The binder covers a surface of loops and short stretches of strand in the C-terminal part of a Chloroflexota galactoside O-acetyltransferase. Small nonpolar residues mingle there with polar and charged side chains.

Target sequence: MLHMDGLAAIESGVRLRFANHIRLGRGAYLDQGVYIHACPQGVEIGAGTLVMHGAVLHVYNFRDLPHAGIKIGRNSLIGEYTVIRGQGGVTLGDRVYTSPMTQLIAVNHNFDDPTRPFVEQGITAQGIVVEDDVWIGSSAIITDGVRVGQGAVVAAGAVVTKDVAPHTVVGGVPARLIRQIGES

Starting antibody Fv: VH: QVQLQESGPGLVKPSETLSLTCTVSGYSVGIKDLWGWIRQPPGKGLEWIGSIDNRGSTNYNPSLKTRVTISVDTSKNQFSLKLSSVTAADTAVYYCARAYQYKYEDEDRTTLYFKIWGQGTMVTVSS VL: QSALTQPPSASGSPGQSVTISCTGTSSGVVYYDSVSWYQQHPGKAPKLMIYEVRYRASGVPDRFSGSKSGNTASLTVSGLQAEDEADYYCSSAIKDGGLVFGGGTKLTVL

In silico complex, binder last:
């Protein structure tokens, strides 16, 4: 059975897999068309957090990775059609906003040996951490092993492959520092 | 919510090894992060002891480096401090803490601070 | 023998402002853009107040602010309240990836 720590709202058309491994905080909201596949490692959604239409929260851990899972803090917003894959673990803090079509992909395939198919070369699954008060722009991609520091802004369309320092704006492909917030 | 709790013997004999464990709840030590130990002798200021990341890479205060070992145990969600060959000067409150470290792209500047602290545990070095 | 120097004490009356300084003694070793400030009440663990010179940690009131000029970072506590009476420590990263604390300042609210 789905675990709810108080009143939470789930719209029609939400699909839950491994629902006994999903925890919703008080005031959490799952919009129409949300898909959550918790796997045994679980998905936690903090109090007051909104998961908007069509978002996919998929732990995707068929390899029994020890740190797999998805945890989202309080008062956050997961924008429409955001995809989170939690093989290496994805942790979002409080007041984290993902704009629509954002991707947080906590896995990477190894491919450096040209003599073998990439599917035979294993993966990395270091995880993704997004600190409190981060805003991630539309269609941005956060890749495995990245920490996005508190109060940072990821510009729309950015591909983030390295850590983002607190209170900075990054953008581009691959993402680079645009400016420090508060030091215009 | 992330919480840190120090544990270990409160009394250690001179020349022996001080050993403390920090138990972390609400966050995995195996996920990318940095963990630190800080101490404070009675009535005195704070002294950074060292840090360890989730992969076991350590950095130690040069003044303590020869006597310090910090380790992480991801299966127990803990990290630990050992300080060898203690004297009365090592009597202090010992804190564990979750540290944040970032390098800016120019690599001329880094930041390091301790956002979350344990409550501290007093260790007295005495016969 | 800290690379960061703080005055040992500071004081002010309720409602006034007090500024505590944190001055580096070695150029090129300490990152002055990375200074943080901690508040410590007697018998309690330190609490992060300010990080990266000027940003307040979550839950810290607006009356706490940070700044820097040259090799000196400053913590300003405006609108002093009795509960602000505590020890205050600055800290900064150093180039080898470590950290140093200042010696601490005891703030008394008169």
């Amino acid at each position: 059975m789905l675990h709810m720590d108080g009143l939470a709202a789930i719209e029609s058309g939400v699909r839950l897999r491994f629902a006994n491994h999903i925890r919703l905080g008080r005031g959490a909201y799952l919009d129409q068309g949300v898909y959550i596949h918790a796997c045994p490692q679980g998905v936690e959604i903090g109090a007051g957090t909104l998961v908007m239409h069509g978002a996919v929260l998929h732990v995707y851990n068929f390899r029994d990775l020890p740190h797999a899972g998805i945890k989202i803090g309080r008062n956050s917003l997961i924008g429409e059609y955001t995809v989170i894959r939690g093989q290496g673990g994805v942790t979002l803090g409080d007041r984290v906003y993902t704009s629509p079509m954002t991707q947080l992909i906590a896995v990477n395939h190894n491919f450096d040996d040209p003599t073998r198919p990439f599917v035979e070369q294993g993966i990395t699954a270091q995880g993704i951490v997004v600190e409190d008060d981060v805003w991630i722009g539309s269609s941005a991609i956060i890749t495995d092993g990245v920490r996005v520091g508190q109060g940072a802004v990821v510009a729309a369309g950015a591909v983030v492959t390295k850590d983002v320092a607190p209170h900075t704006v990054v953008g581009g492909v691959p993402a680079r520092l645009i400016r420090q917030i508060g030091e215009s | 919510q992330v919480q840190l709790q120090e544990s270990g013997p409160g009394l250690v004999k001179p020349s022996e090894t001080l050993s403390l464990t920090c138990t972390v709840s609400g966050y995995s030590v195996g996920i990318k992060d940095l963990w630190g130990w800080i101490r404070q002798p009675p009535g005195k200021g704070l002294e950074w002891i060292g840090s360890i990341d989730n992969r076991g890479s350590t950095n130690y205060n040069p003044s303590l480096k020869t006597r310090v070992t910090i380790s992480v145990d991801t299966s127990k969600n803990q990290f630990s401090l050992k300080l060898s060959s203690v004297t009365a000067a090592d009597t202090a409150v010992y804190y564990c803490a979750r540290a944040y470290q970032y390098k800016y792209e120019d690599e001329d500047r880094t930041t390091l601070y301790f956002k979350i602290w344990g409550q501290g545990t007093m260790v007295t070095v005495s016969s | 023998q800290s690379a960061l120097t703080q005055p040992p004490s500071a004081s002010g009356s309720p409602g006034q402002s007090v500024t505590i300084s944190c001055t580096g003694t070695s150029s090129g070793v300490v990152y002055y853009d990375s200074v943080s400030w901690y508040q410590q009440h007697p018998g309690k663990a330190p609490k992060l107040m300010i990080y990266e010179v000027r940003y307040r940690a979550s839950g810290v009131p607006d009356r706490f602010s940070g700044s820097k000029s040259g090799n000196t970072a400053s913590l300003t506590v405006s609108g002093l309240q009795a509960e602000d009476e505590a020890d205050y420590y600055c800290s900064s990263a150093i180039k080898d990836g470590g950290l140093v604390f200042g010696g601490g300042t005891k703030l008394t609210v008169l």

Numbering runs sequentially along each chain and follows no antibody scheme. Binder residues are marked heavy or light, and unmarked residues belong to the target. All structures and binding changes described here come from computation, not experiment. Each mutant is made from, and compared with, the best design so far, called the incumbent.

## Mutant 1: heavy 55

Heavy R55→I reduces predicted binding. In the starting design, this CDR-H2 arginine lies against Q126 and hydrogen-bonds to it. An isoleucine side chain cannot make that bond, which may explain the loss, although the mutant's pose is uncertain. The starting design remains the incumbent.

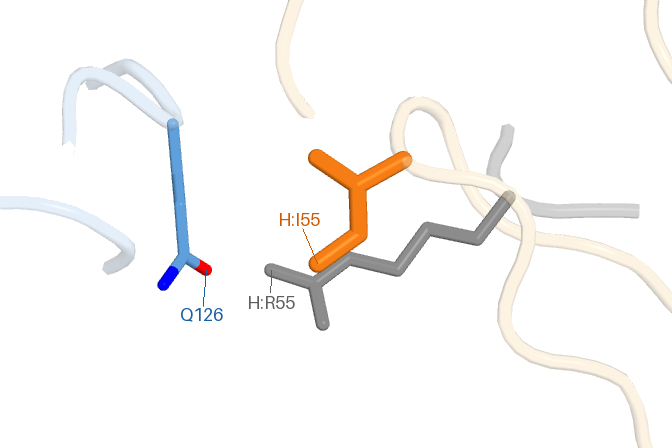
Heavy R55→I beside Q126, with the old side chain in gray, the new one in orange and the target in blue. Dashes in these pictures mark polar contacts in a single prediction; a bond that most other predictions lack is treated as absent in the text.

## Mutant 2: heavy 55 and 102

Heavy R55→F/Y102→H has lower predicted affinity and is dropped. Phenylalanine cannot supply the bond to Q126, while histidine offers a smaller, more polar ring where heavy Y102 of CDR-H3 rests on R147, G149, V164, A165 and P166. Either mutation could be responsible, and the new contacts cannot be reliably assigned.

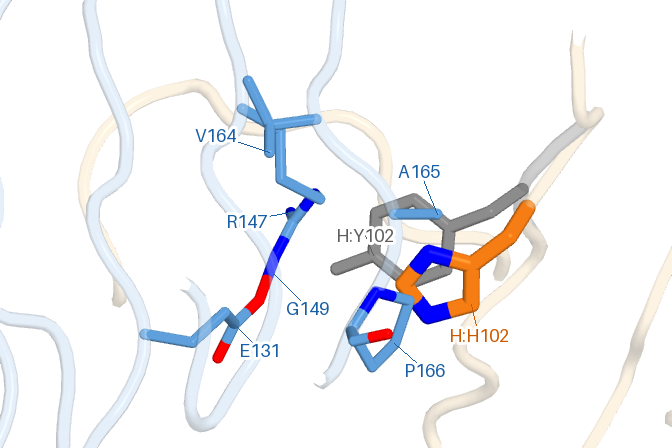
Heavy Y102→H, overlaid on the incumbent's pose, among E131, R147, G149 and V164 to P166.

## Mutant 3: heavy 32 and light 54

The predicted effect of heavy K32→R/light R54→L is negative, so neither mutation is kept. Heavy K32, in CDR-H1, forms a salt bridge with D163 and a hydrogen bond to the G145 backbone. Light R54, in CDR-L2, pairs with E183. Arginine preserves the first charge, whereas leucine removes the second and is the likelier cause. Without separate mutants or a dependable pose, this remains an inference.

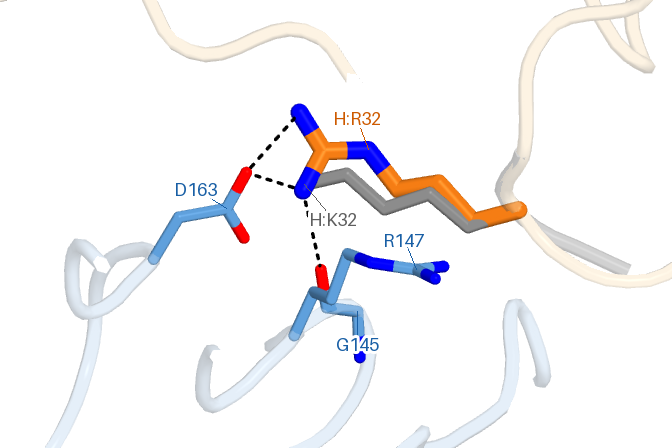
Heavy K32→R near G145, R147 and D163.

## Mutant 4: heavy 103

Heavy K103→R lowers predicted affinity and is set aside. This CDR-H3 lysine has no persistent contact with the target, and the mutant cannot be placed with confidence. The contacts do not explain the result.

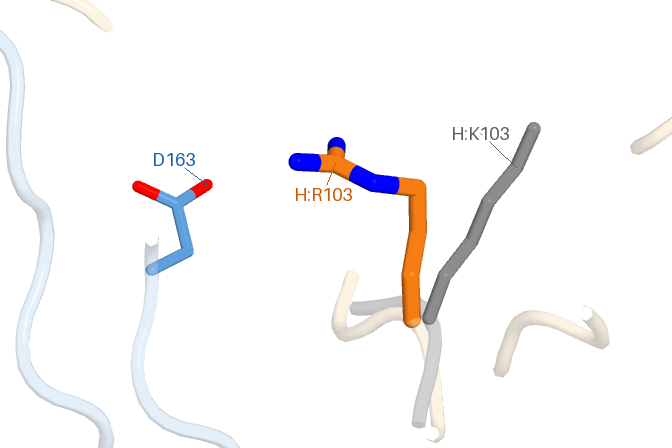
Heavy K103→R near D163, overlaid on the incumbent's pose.

## Mutant 5: heavy 100

With heavy Y100→W, predicted binding is reduced. The CDR-H3 tyrosine leans on E131 and hydrogen-bonds to it. The bulkier indole may fit this spot poorly, but no reliable structure is available to confirm that. The incumbent stands.

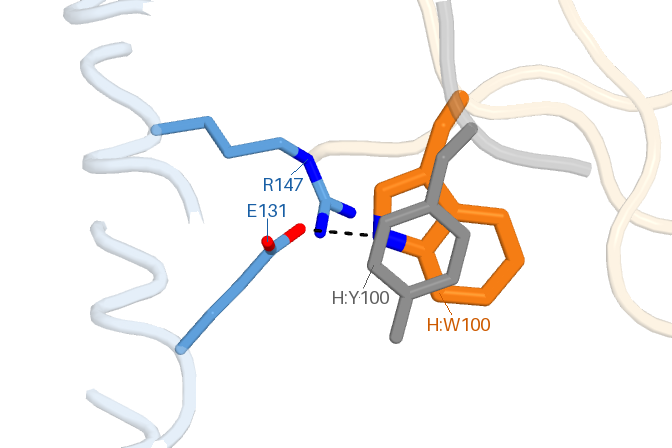
Heavy Y100→W beside E131 and R147.

## Mutant 6: heavy 28

Heavy S28→N improves predicted binding and gives a new incumbent. The CDR-H1 serine hydrogen-bonds to H67, whereas asparagine only grazes P66 and H67. The bond from heavy Y100 to E131 also disappears. These changes leave the gain unexplained, but suggest that neither bond is essential.

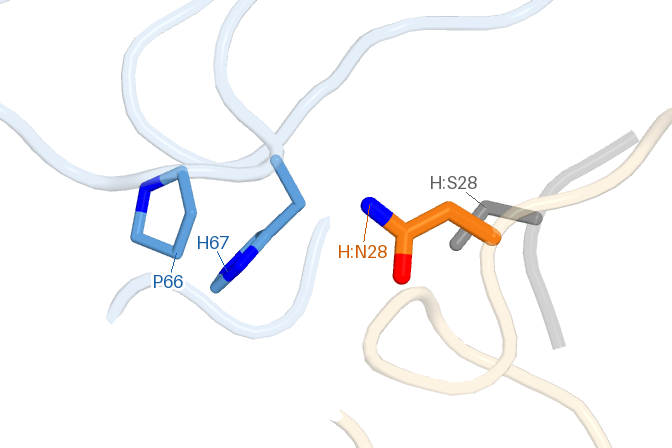
Heavy S28→N next to P66 and H67.

## Mutant 7: light 51

Predicted affinity is much lower with light Y51→D, which is discarded. This framework tyrosine hydrogen-bonds to Q150 and H167 and sits against P166 and H167. The mutant's pose is unresolved, but aspartate is probably too short to keep those bonds, and it puts a charge where a ring covers the target loop.

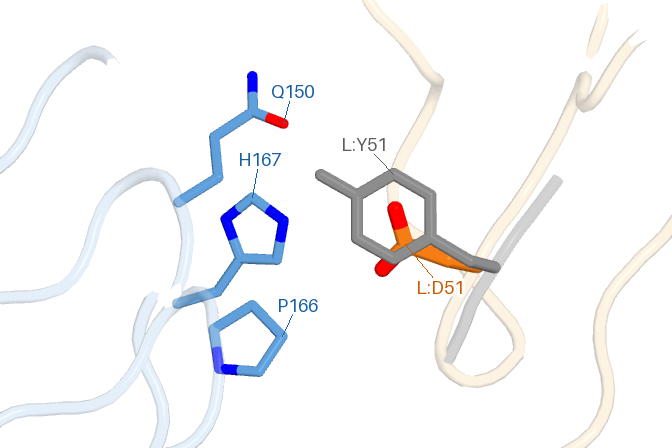
Light Y51→D with Q150, P166 and H167.

## Mutant 8: light 55

Light Y55→T has a strongly negative predicted effect and is not retained. The CDR-L2 tyrosine rests on H167 and hydrogen-bonds to the I181 backbone. Threonine also has a hydroxyl but lacks the ring and its reach, so both contacts are plausibly lost. The mutant complex is too uncertain to check this.

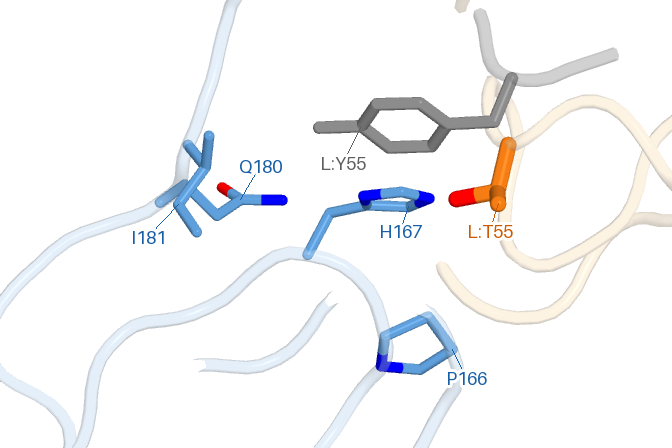
Light Y55→T among P166, H167, Q180 and I181.

## Mutant 9: heavy 28 and 102

Heavy N28→F/Y102→D greatly reduces predicted binding, leaving the incumbent in place. Heavy N28 only brushes the target, while heavy Y102 spreads over R147, G149 and V164 to P166. A short carboxylate seems ill suited to that largely nonpolar patch. However, the mutant has no trustworthy pose, and the phenylalanine may contribute too.

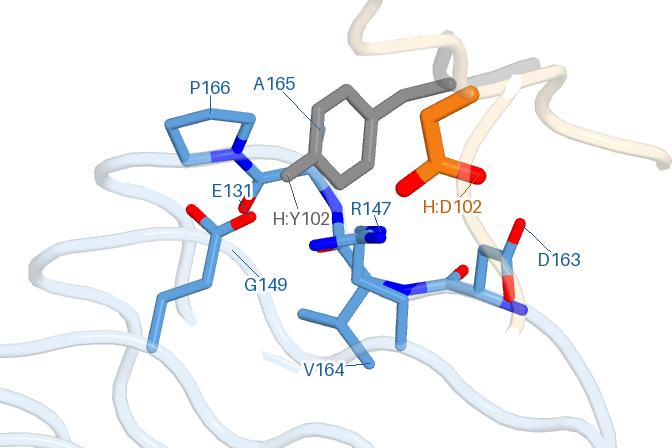
Heavy Y102→D, overlaid on the incumbent's pose, with E131, R147, G149 and D163 to P166.

## Mutant 10: heavy 104

Heavy Y104→M gives much higher predicted affinity and is carried forward. The CDR-H3 tyrosine contacts A165, and methionine reaches both A165 and L177. Its flexible, nonpolar side chain may follow this surface better than a rigid ring, letting the loop settle.

Consistent with that, heavy K103 gains a backbone-to-backbone hydrogen bond with D163, and heavy Y102 now meets E131. Heavy K32 gains contact with V146 but loses its salt bridge to D163.

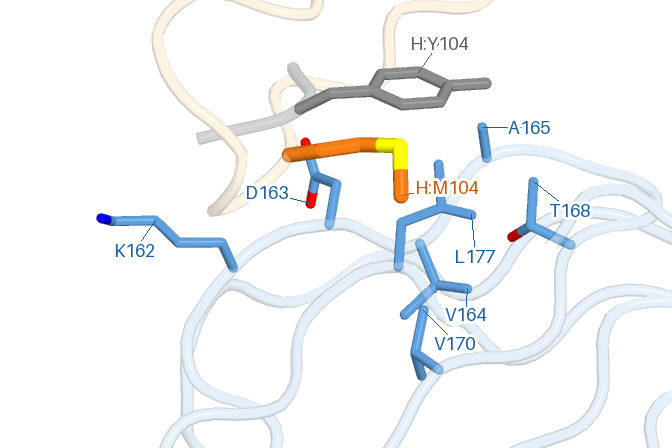
Heavy Y104→M, with the previous binder overlaid on the new pose, near K162 to A165, T168, V170 and L177.

## Mutant 11: heavy 55

Heavy R55→I, made on the present incumbent, improves predicted binding and is kept. Here the arginine touches Q126 without hydrogen-bonding to it, so replacing it may cost less than in mutant 1. Isoleucine makes no lasting target contact, while heavy R109 in CDR-H3 gains one with L177. The benefit may therefore be indirect, and the same mutation evidently fares differently in different backgrounds.

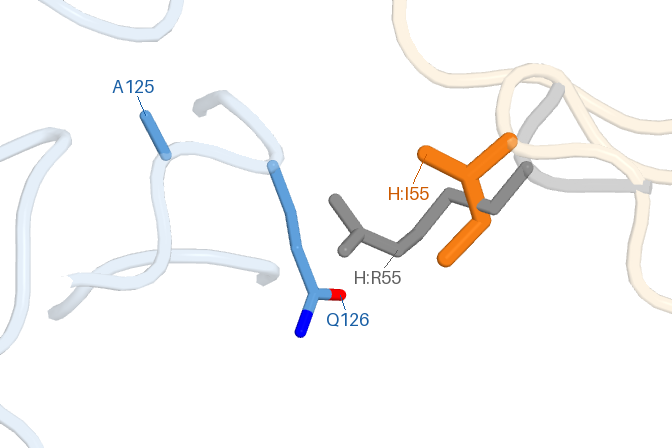
Heavy R55→I beside A125 and Q126.

## Mutant 12: light 52

Light E52→Q leaves predicted binding essentially unchanged and is not adopted. Both side chains at this CDR-L2 position lie against P166, and glutamine adds a hydrogen bond to its backbone. Such a bond may bring little if it merely replaces bonds to water.

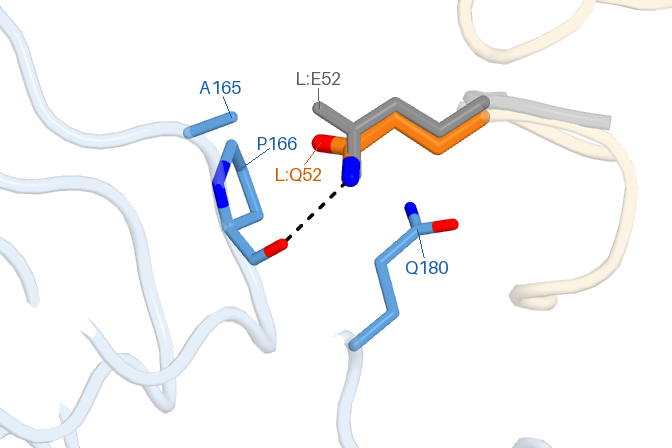
Light E52→Q near A165, P166 and Q180.

## Mutant 13: heavy 106

For heavy D106→N, the predicted effect is negative, and the incumbent stays. The CDR-H3 aspartate nestles against R176 and L177 and hydrogen-bonds to the L177 backbone, whereas asparagine scarcely reaches L177. A carboxylate probably suits a backbone amide beside an arginine better than a neutral group does.

Heavy R109 also loses contact with L177, and the heavy K32 backbone loses its bond to R147. New hydrogen bonds from light Y51 to Q150 and light Y55 to Q180 apparently do not compensate.

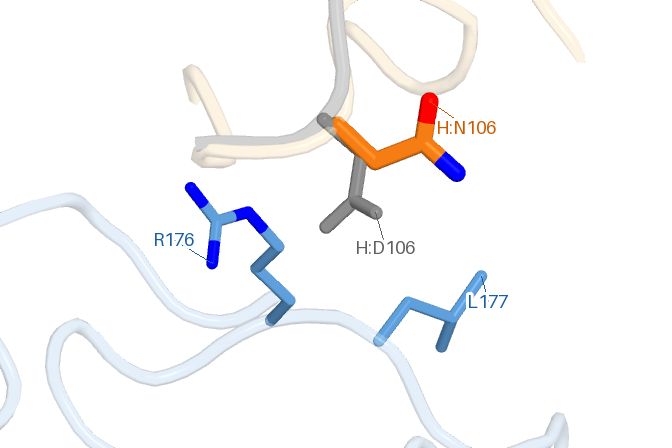
Heavy D106→N beside R176 and L177.

## Mutant 14: heavy 27 and 102

Heavy Y27→F/Y102→F lowers predicted affinity and is rejected. Each mutation removes a hydroxyl. In CDR-H1, heavy position 27 loses only a glancing contact with R147. Heavy F102 keeps much of the ring's packing, but loses contact with V164 and E131, including the hydrogen bond to E131 that the tyrosine makes in this incumbent. That is the more plausible cause, though the mutations are not tested separately.

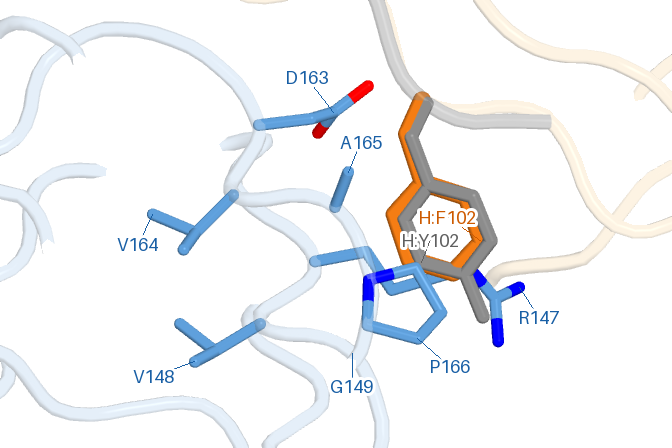
Heavy Y102→F with R147 to G149 and D163 to P166.

## Mutant 15: heavy 32 and 100

Predicted binding is improved by heavy K32→R/Y100→N, and both mutations are kept. Arginine retains the lysine's hydrogen bond to the G145 backbone and its contacts with V129, G145 and R147. It gives up V146 and the backbone bond to R147, but extends to Q126 and G127 and restores the D163 salt bridge, perhaps thanks to its broad guanidinium group.

Heavy N100, like the tyrosine it replaces, only skims E131 and R147. In CDR-H2, heavy D53 and heavy N54 gain hydrogen bonds to Q126. The contacts point toward the arginine, but the gain can be credited only to the pair.

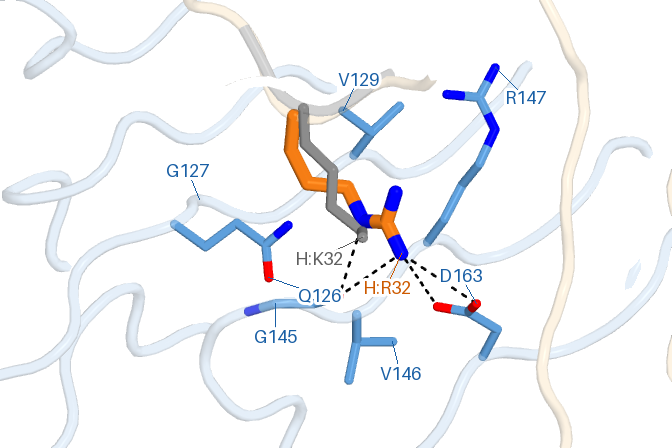
Heavy K32→R among Q126, G127, V129, G145 to R147 and D163.

## The resulting design

Mutant 15 is the best design overall, with much higher predicted affinity than the start. It carries heavy S28→N/K32→R/R55→I/Y100→N/Y104→M and an unaltered light chain.

Final sequence: VH: QVQLQESGPGLVKPSETLSLTCTVSGYNVGIRDLWGWIRQPPGKGLEWIGSIDNIGSTNYNPSLKTRVTISVDTSKNQFSLKLSSVTAADTAVYYCARANQYKMEDEDRTTLYFKIWGQGTMVTVSS VL: QSALTQPPSASGSPGQSVTISCTGTSSGVVYYDSVSWYQQHPGKAPKLMIYEVRYRASGVPDRFSGSKSGNTASLTVSGLQAEDEADYYCSSAIKDGGLVFGGGTKLTVL

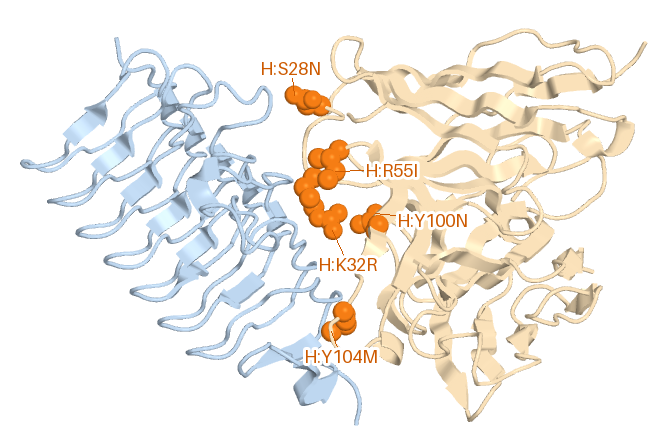
The final complex, with the target in pale blue, the binder in pale orange and side chains that differ from the start as orange spheres.

## What the target wants

The predictions favor a CDR-H3 that lies closely along D163 to P166 and reaches L177. Its preferred residues are a flexible, nonpolar methionine at heavy 104 and an aspartate at heavy 106, beside R176. Tyrosine appears best at heavy 102, offering a ring to the nonpolar patch and a hydroxyl to E131, although every replacement there comes with a second mutation. Around H167, the predictions strongly favor tyrosines at light 51 and 55.

Complementary charges complete the modelled interface: heavy R32 with D163, heavy D33 with R147, heavy E105 with K162 and R176, and light R54 with E183. Heavy 28 and 100 accommodate asparagine, light 52 accepts an acid or its amide, and the preference at heavy 55 depends on the background.

The predictions argue most strongly against swapping the tyrosines around P166 and H167 for short polar or charged residues. They also disfavor tryptophan at heavy 100, arginine at heavy 103 and a neutral amide in place of the acid at heavy 106.